A single glutamate, set among other acidic residues on a helix, draws contacts from all three heavy-chain binding loops of the starting antibody Fv. It belongs to the target, a type II toxin-antitoxin system RelE/ParE family toxin from Pseudonocardiaceae. All structures and binding outcomes described here are computational estimates, and none has been measured.

Target sequence: MTYSVKVLRPARKVLEKLARAQPKHAEAIEDAIEDLAEEPRPRCGKPLTGVPGVWRIRVGGYRVCYTINDGELLVLVVTISTRDDVYQMLRRYLGQ

Starting Fv: VH: QVQLQQSGSELVRPGASVKLSCKASGYTFTRYYMHWVKQRPGQGLEWIGTIHPRLGATYYDEKFKNKATLTVDTSSSTAFMQLSSLTSEDSAVYFCTRQHVFGPPINDKGYWGQGTLVTVSA VL: QAVVTQESALTTSPGETVTLTCRSSTGAVTTGYDANWVQEKPDHFFTGLIGDTSDRYPGVPARFSGSLIGHKAALTITGAQTEDESVYFCALYHNPRFVFGGGTKLTVL

This is the structural model for those sequences.
């Protein structure tokens, strides 16, 4: 089954900024996000420790964190960040 | 700059098939869903289906699953819709329209093709 | 399956604020829906106005805004102008489908 992919505004802003500064790196991240439509649980991804319901994949120095809703066939990209602040950003988004 | 140029009007007989095209220019074709929409005179819009140009994934409205087939040719930046087993109910104007695969508004404007008239007549 | 319902027609005057609504037959329009608004001008000229419920496309006048009001998606025109006389379609996206409303004909007198 093919999943619909949606990128939330905070993550979209990161992609827009990165596309201007490092277009090849942004392209790789975008391709990886789109590939989640065909396989939301890739071998290179894993559940994010300590944040239930959140998965992540790595693309270069960036982590792409997303949720999977199998009932609606939806992948929701919540954050795109370097490793150091990902947990703080996710807690703020999830209301924790 | 961004253009969605659709193929010309079609006059076809019942039972035949037709393949409509939508040629995109001025943007990265593989980053935008292509949607197809039907409009009959005096009626509203009907979504037919959507194709992801990079991944090839297709989505159809239930009414069109056995009527429409969506494909793309990424080398020519062209989307296609084949309509099969045509009847008078298929006489309409058909539009293509794009949407960024991550959702608007990632530097986008709502662009529509000019429409293709299909007339099914004996 | 879902039916999207819009007002069939609304009349307003230049300078007035008018709100068009978009309701789903399957329940409240919530944050799980991505509401889109499209304007049709004569001769099948379609222009997207709003996506993702409230995101105005670049180049769309600031008088157009999208929101959720109660259980409906809403398009508000603040200070309507005579060129805003058009048919406005709502399209609701619910994974992975669009469903269009029947359109609202807006008359500006």
């Amino acid at each position: 089954m093919t999943y619909s992919v949606k990128v939330l505004r905070p993550a979209r802003k990161v992609l827009e900024k990165l596309a201007r500064a490092q277009p090849k790196h942004a392209e790789a991240i975008e391709d990886a996000i789109e590939d989640l439509a065909e396989e939301p649980r890739p071998r290179c991804g894993k559940p994010l420790t300590g944040v239930p319901g959140v998965w992540r994949i790595r693309v270069g120095g960036y982590r792409v964190c997303y949720t999977i809703n199998d009932g609606e066939l939806l992948v929701l990209v919540v954050t795109i960040s370097t490793r150091d602040d990902v947990y703080q950003m996710l807690r703020r988004y999830l209301g924790q | 700059q961004v253009q969605l140029q659709q193929s010309g009007s079609e006059l076809v007989r019942p039972g035949a098939s037709v393949k409509l095209s939508c040629k995109a220019s001025g943007y990265t074709f593989t980053r935008y869903y292509m949607h197809w929409v039907k409009q009959r005179p005096g009626q509203g819009l009907e979504w037919i289906g959507t194709i992801h140009p990079r991944l090839g994934a297709t989505y159809y409205d239930e009414k069109f699953k056995n009527k429409a087939t969506l494909t793309v040719d990424t080398s020519s930046s062209t989307a296609f819709m084949q309509l099969s087993s045509l009847t008078s109910e298929d006489s309409a104007v058909y539009f293509c329209t794009r949407q960024h695969v991550f959702g608007p508004p990632i530097n986008d404007k709502g662009y529509w093709g000019q429409g293709t008239l299909v007339t099914v007549s004996a | 399956q879902a039916v999207v319902t819009q007002e069939s027609a609304l009349t307003t005057s230049p300078g007035e604020t008018v709100t068009l609504t978009c309701r789903s037959s399957t329940g409240a329009v919530t944050t799980g829906y991505d509401a889109n608004w499209v304007q049709e001008k004569p001769d099948h000229f379609f222009t997207g106005l709003i996506g993702d419920t409230s995101d105005r496309y670049p180049g769309v006048p600031a008088r157009f805004s999208g929101s959720l009001i109660g259980h409906k998606a809403a398009l508000t025109i603040t200070g309507a102008q005579t060129e805003d006389e058009s048919v406005y379609f709502c399209a609701l996206y619910h994974n992975p489908r669009f469903v269009f409303g029947g359109g609202t004909k807006l008359t500006v007198l």

Antibody residues are marked HC (heavy chain) or LC (light chain) and numbered sequentially along each chain. Unmarked residues belong to the target. The glutamate is Glu34, flanked by Glu30, Asp31 and Asp35. Beside this acidic patch lie the hydrophobic Val7, Leu15 and Ile33, then the basic Arg9 and Arg12. Each round edits the best design so far, the incumbent, and is judged against it.

## Round 1: HC 52

HC H52L gives a predicted gain and becomes the incumbent. In CDR-H2, the histidine's hydrogen bond to Glu34 gives way to leucine packing against the same residue, while HC Ala57 loses contact with Thr2. Covering the glutamate's aliphatic stem may compensate for the lost bond.

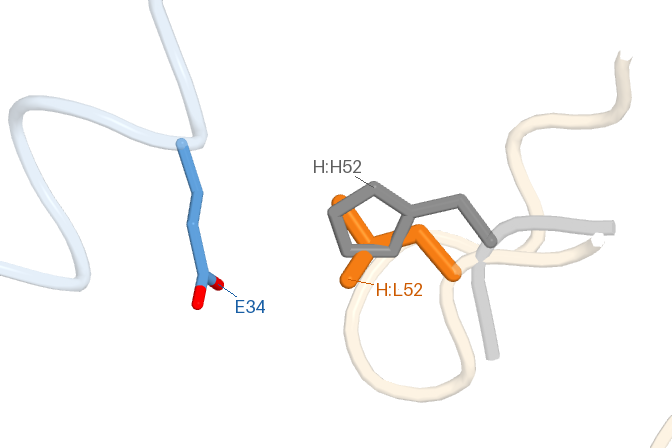
HC H52L beside Glu34, with the old side chain in gray, the new one in orange and the target in blue. Each close-up shows one of several predicted models, with close polar atoms joined by dashes; the description keeps to bonds found in a majority of the models.

## Round 2: LC 96

LC P96F brings a large predicted loss. The CDR-L3 proline only grazes Ser4, and the variant cannot be placed on the target with confidence. So light a contact explains little, but proline may hold the loop in shape.

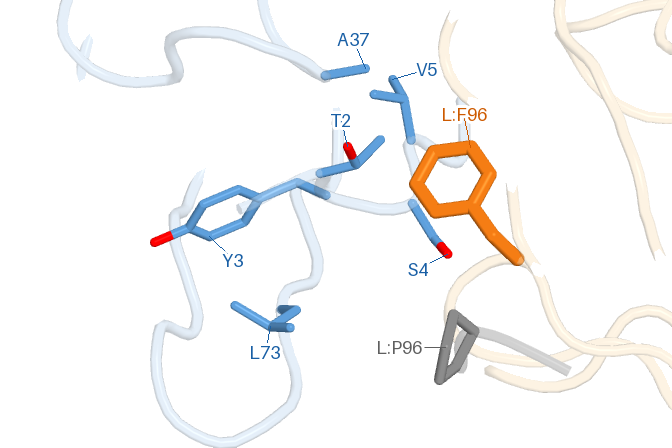
LC P96F laid onto the incumbent's pose, near Tyr3, Ser4 and Val5.

## Round 3: HC 101

HC V101D is predicted to be very harmful. The CDR-H3 valine packs against Glu34, whereas the aspartate variant has no reliable pose. A carboxylate here would face another carboxylate, so repulsion is a likely cause.

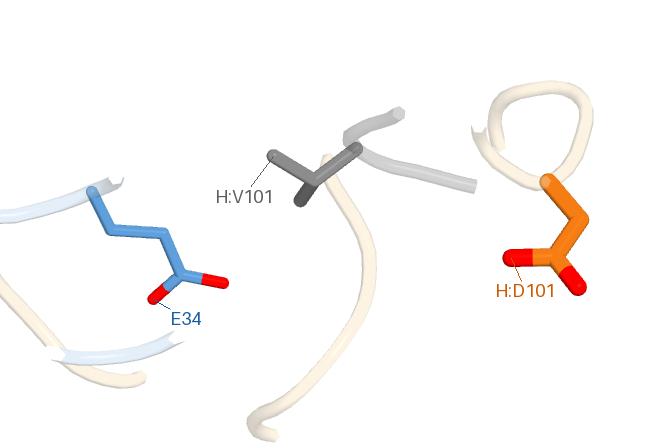
HC V101D laid onto the incumbent's pose, beside Glu34.

## Round 4: HC 59 and LC 96

With HC Y59S + LC P96V, predicted binding is much weaker. HC Tyr59 lies against Thr2 and Tyr3 and hydrogen-bonds to the Tyr3 backbone, a reach that serine lacks. The variant also gives up the proline near Ser4, and either edit could explain why its placement is uncertain.

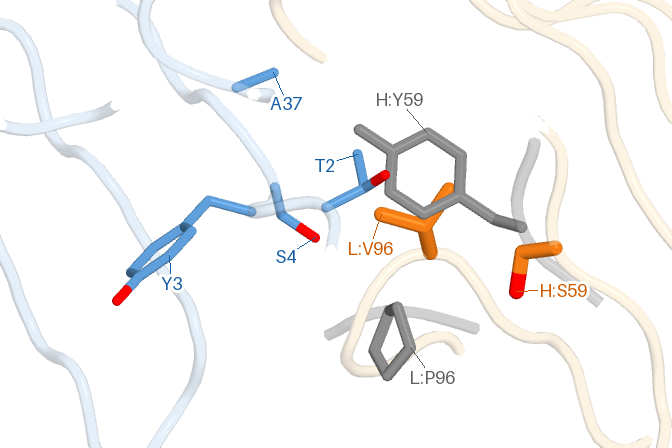
HC Y59S + LC P96V near Thr2, Tyr3 and Ser4.

## Round 5: LC 95

LC N95R underperforms in silico. The CDR-L3 asparagine hydrogen-bonds to the Glu72 backbone, while arginine instead packs against Lys6, and HC Leu55 loses contact with Glu38. Trading a hydrogen bond for neighbouring positive charges plausibly accounts for the decline.

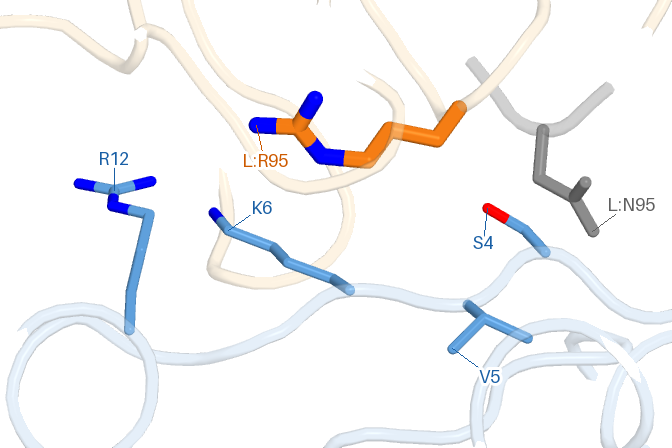
LC N95R near Ser4, Val5 and Lys6, with the old binder laid onto the new pose.

## Round 6: HC 57, 102 and 104

HC A57L + HC F102L + HC P104I is predicted to stabilize the complex, and all three edits are carried forward. HC Leu57 packs on Thr2 and Glu38, where alanine only brushed Thr2. In CDR-H3, HC Leu102 keeps the phenylalanine's contacts with Val7, Glu30, Ile33 and Glu34 but not Leu15. HC Ile104 covers Leu15 along with Arg12 and Glu16, two residues the proline scarcely reached.

Broader aliphatic packing may outweigh the contacts lost between HC Leu55 and Glu38 and between HC Tyr59 and Tyr3, although no single edit can be credited.

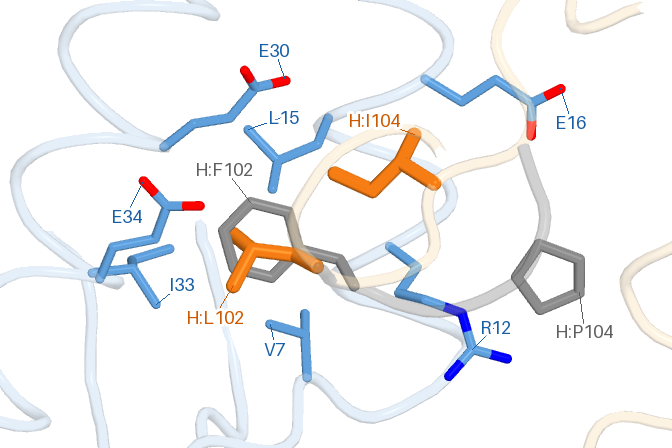
HC F102L + HC P104I among Val7, Arg12, Leu15, Glu16 and Ile33.

## Round 7: LC 54 and 96

LC S54E + LC P96S strongly underperforms in silico. In CDR-L2, LC Glu54 just reaches Arg9, where serine had no stable contact, and LC Ser96 skims Ser4 as proline did. These contacts do not explain the loss, though every variant lacking LC Pro96 has fared badly.

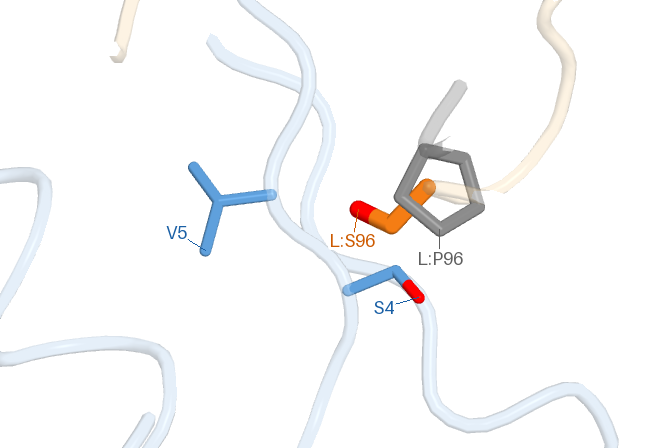
LC P96S beside Ser4 and Val5.

## Round 8: HC 31, 55 and 106

HC R31Y + HC L55H + HC I106V is predicted to destabilize the complex severely. In the incumbent, HC Arg31 of CDR-H1 packs on Glu27 and forms salt bridges with Glu30 and Asp31. HC Leu55 rests on Glu34, and HC Ile106 on Glu16 and Ala19. No dependable pose emerges for the variant. Removing a positive charge from the acidic patch is a plausible cause, but the edits cannot be separated.

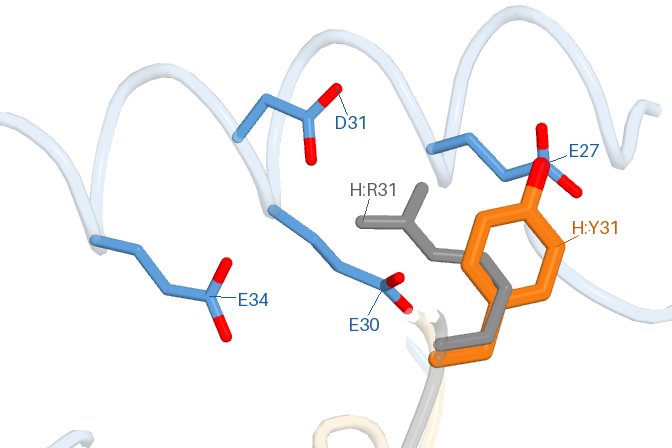
HC R31Y laid onto the incumbent's pose, facing Glu27, Glu30, Asp31 and Glu34.

## Round 9: HC 107

A large predicted loss follows HC N107Y. The CDR-H3 asparagine has no lasting target contact, whereas tyrosine packs on Ala19 and HC Leu102 loses Glu34. The bulky ring may shift the loop, gaining a peripheral contact at the expense of a central one.

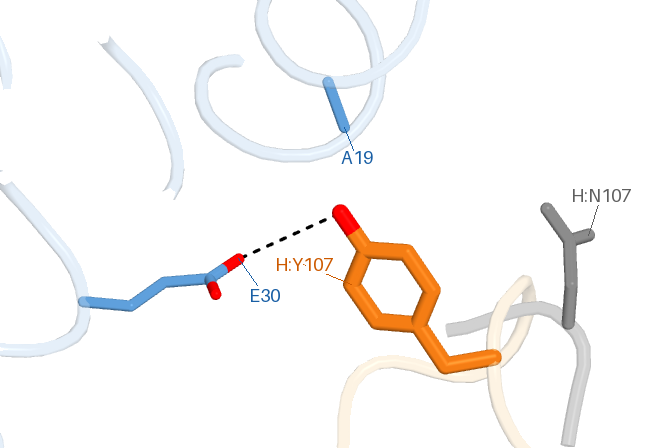
HC N107Y with Ala19 and Glu30, the old binder laid onto the new pose.

## Round 10: HC 102 and LC 95

HC L102M + LC N95D leaves predicted binding far weaker. HC Leu102 sits against Val7, Glu30, Ile33 and Glu34, while LC Asn95 now lightly touches the strand from Ser4 to Lys6. The variant's position is unresolved. Methionine is more flexible than leucine, and aspartate loses the amide's hydrogen-bond donor, so either could contribute.

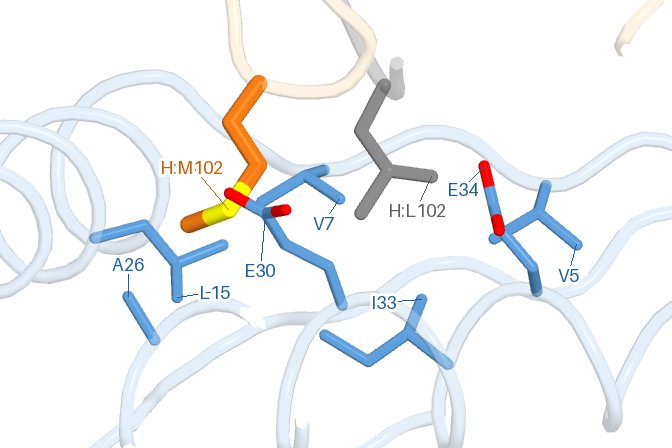
HC L102M laid onto the incumbent's pose, near Val7, Leu15, Ile33 and Glu34.

## Round 11: HC 52

HC L52Y is predicted to be harmful. Tyrosine keeps the leucine's packing on Glu34 and adds a hydrogen bond to it. Elsewhere, the LC Thr31 backbone gains a bond to Lys6, but HC Tyr59 loses its bond to the Tyr3 backbone. The larger ring may meet Glu34 only by displacing neighbouring contacts.

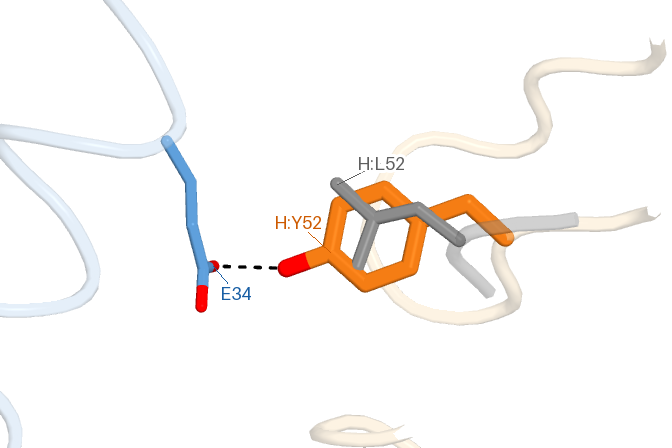
HC L52Y beside Glu34.

## Round 12: LC 32 and 34

LC G32T + LC D34T yields a predicted loss. In CDR-L1, LC Thr32 packs on Leu74 and Leu76, where glycine merely grazed Lys6. LC Thr34 gives up the aspartate's salt bridge with Arg12 and only brushes Lys6. LC Asp52 gains a bridge to Lys6, while HC Leu102 loses Glu34. The new packing apparently fails to offset these losses, though the edits' shares are unknown.

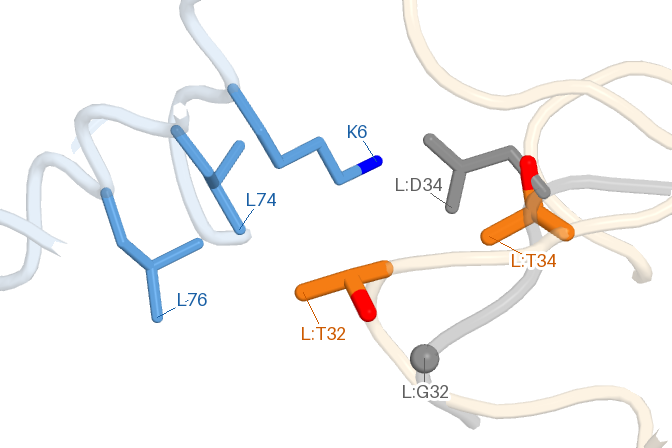
LC G32T + LC D34T near Lys6, Leu74 and Leu76, with the old binder laid onto the new pose.

## Round 13: HC 52 and LC 32

HC L52H + LC G32Y outperforms the incumbent in silico and replaces it. The restored histidine hydrogen-bonds to Glu34 in place of leucine's packing. LC Tyr32 makes no persistent target contact, where glycine lightly touched Lys6. HC Arg31 gains packing on Glu30 and HC Leu102 on Leu15, while HC Tyr59 loses its bond to Tyr3 and HC Ile106 its packing on Glu16.

Since leucine beat histidine in round 1, either the preference depends on the surrounding residues or the tyrosine helps indirectly. This pair cannot distinguish the two.

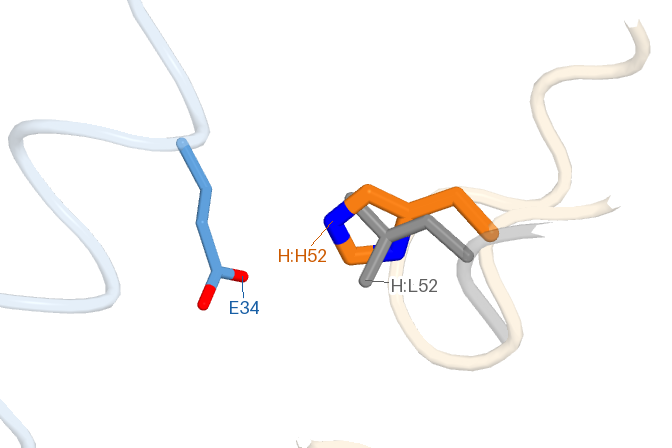
HC L52H beside Glu34.

## Round 14: HC 102 and LC 34

HC L102G + LC D34R is predicted to be highly destabilizing, and the variant has no trustworthy pose. Glycine removes the side chain that covers Val7, Leu15 and Ile33. Arginine reverses the charge of LC Asp34, which now pairs with Lys6. Either could be enough.

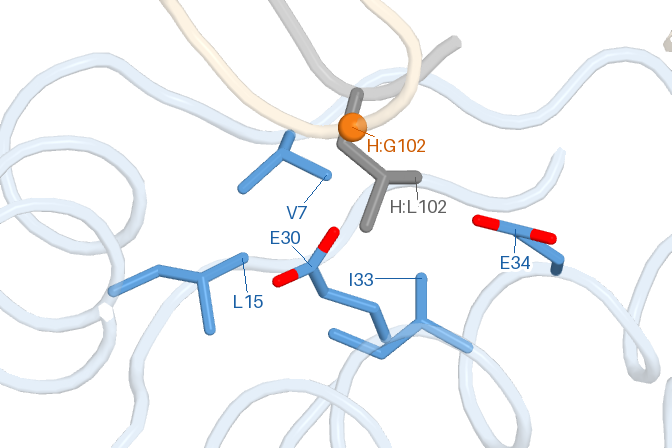
HC L102G laid onto the incumbent's pose, near Val7, Leu15 and Ile33.

## Round 15: HC 31, 54 and 102

For HC R31F + HC R54Q + HC L102D, the predicted loss is again large. HC Arg31 bridges to Glu30, Asp31 and Glu34, and HC Arg54 to Asp31, Glu34 and Asp35. The variant removes both charges and swaps the hydrophobic HC Leu102 for a carboxylate near the acidic helix. Together these changes probably explain why no convincing pose is found.

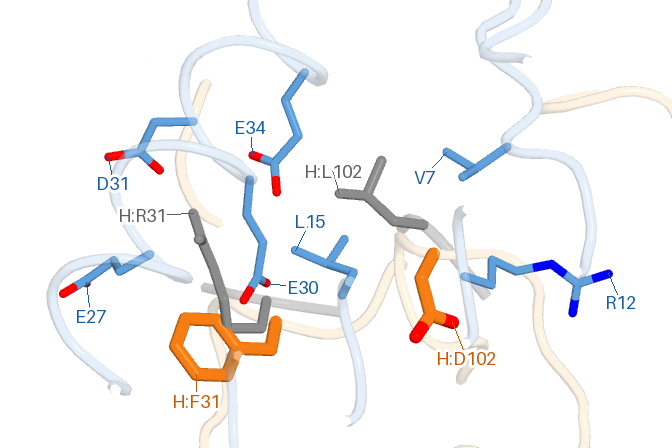
HC L102D + HC R31F laid onto the incumbent's pose, near Leu15, Glu30, Asp31 and Glu34.

## Round 16: HC 102

HC L102R weakens predicted binding. Arginine still packs on Leu15 and Glu30 and adds a salt bridge with Glu30, but loses Val7, Ile33 and Glu34. Nearby, the HC Gly103 backbone loses its bond to Arg12, and HC Ile104 leaves Leu15. CDR-L2 gains polar contacts with Arg9 and Arg12, evidently without compensating. This isolated edit suggests that hydrophobic fit matters more here than an extra charge pair.

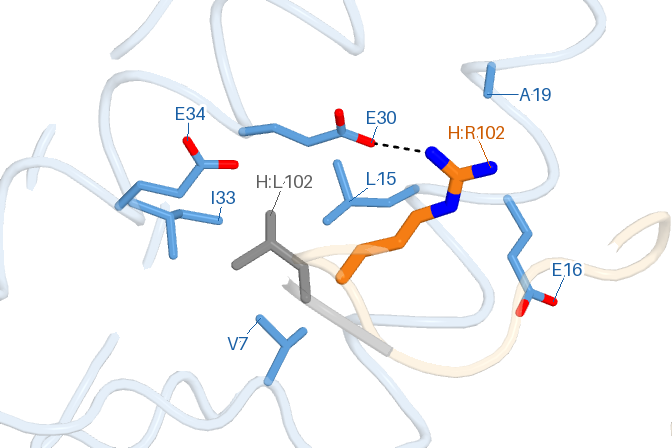
HC L102R among Val7, Leu15, Glu30, Ile33 and Glu34.

## Round 17: HC 31 and 106

HC R31K + HC I106W underperforms in silico. Lysine preserves all of the arginine's salt bridges. HC Ile106 packs on Arg9, Arg12 and Lys13 and bonds to Glu16 through its backbone, whereas tryptophan lies against Glu16 and Ala19. The light chain gains contacts with Arg9 and Ser4, but HC Leu102 loses Leu15 and HC Pro105 loses Glu16. The contacts point toward a disturbed CDR-H3, though neither edit is tested alone.

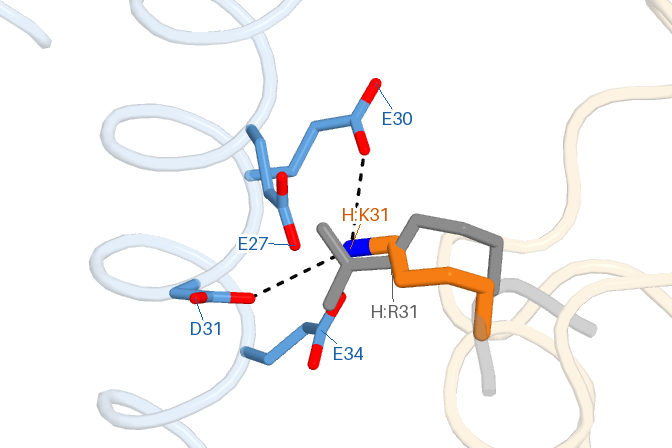
HC R31K facing Glu27, Glu30, Asp31 and Glu34.

## Round 18: LC 55

LC D55E is predicted to be harmless but no better, so the incumbent stays. The longer CDR-L2 side chain keeps the salt bridge with Arg9 and adds packing against it, while HC Leu102 loses Leu15. Either acid appears to serve.

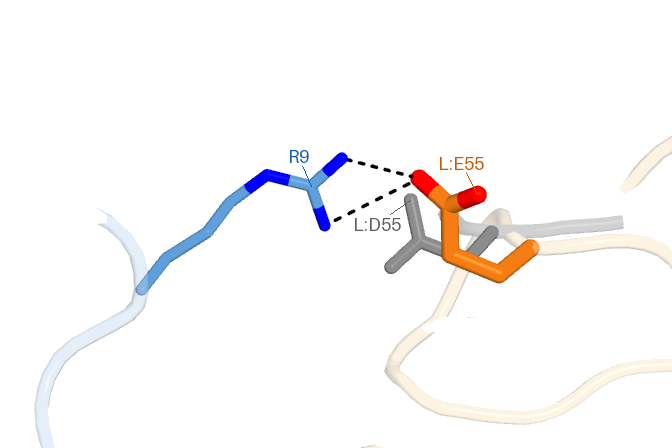
LC D55E beside Arg9.

## The resulting design

The best design comes from round 13 and carries HC A57L + HC F102L + HC P104I + LC G32Y. Its interface is modelled with confidence, and its predicted binding is much stronger than that of the starting Fv.

Resulting Fv: VH: QVQLQQSGSELVRPGASVKLSCKASGYTFTRYYMHWVKQRPGQGLEWIGTIHPRLGLTYYDEKFKNKATLTVDTSSSTAFMQLSSLTSEDSAVYFCTRQHVLGIPINDKGYWGQGTLVTVSA VL: QAVVTQESALTTSPGETVTLTCRSSTGAVTTYYDANWVQEKPDHFFTGLIGDTSDRYPGVPARFSGSLIGHKAALTITGAQTEDESVYFCALYHNPRFVFGGGTKLTVL

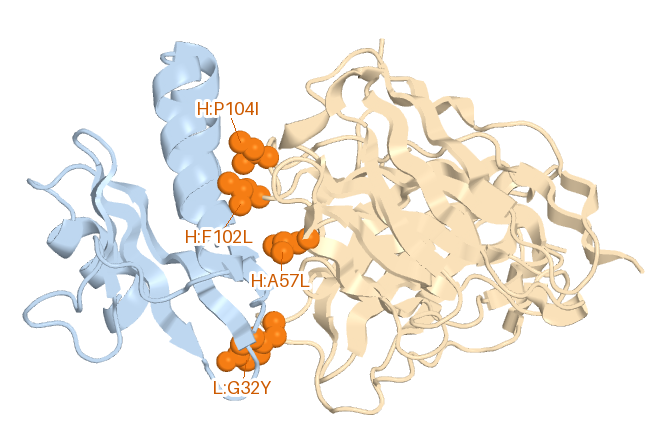
The whole complex, with the target in pale blue, the binder in pale orange and side chains that differ from the start as orange spheres.

## What the target favors

The predictions favor positive charge against the acidic helix, supplied by HC Arg31 and HC Arg54, although neither is tested alone. Around Glu34 they favor neutral side chains of moderate size: HC Val101, HC Leu55, and histidine or leucine at HC 52. Beside these, Val7, Leu15 and Ile33 suit a hydrophobic residue at HC 102. The best design uses leucine there, with HC Ile104 and HC Ile106 extending the packing along the Arg12 helix and HC Leu57 reaching Glu38.

On the basic side, the predictions favor light-chain carboxylates: LC Asp34 for Lys6, LC Asp52 for Arg9 and Arg12, and either acid at LC 55 for Arg9. They also favor keeping HC Tyr59, LC Asn95 and LC Pro96 along the target's N-terminal segment.

Isolated edits argue against an acid at HC 101, arginine at HC 102 or LC 95, tyrosine at HC 52 or HC 107, and phenylalanine at LC 96. An added contact is not enough for a predicted gain, especially when it comes at the cost of CDR-H3 packing.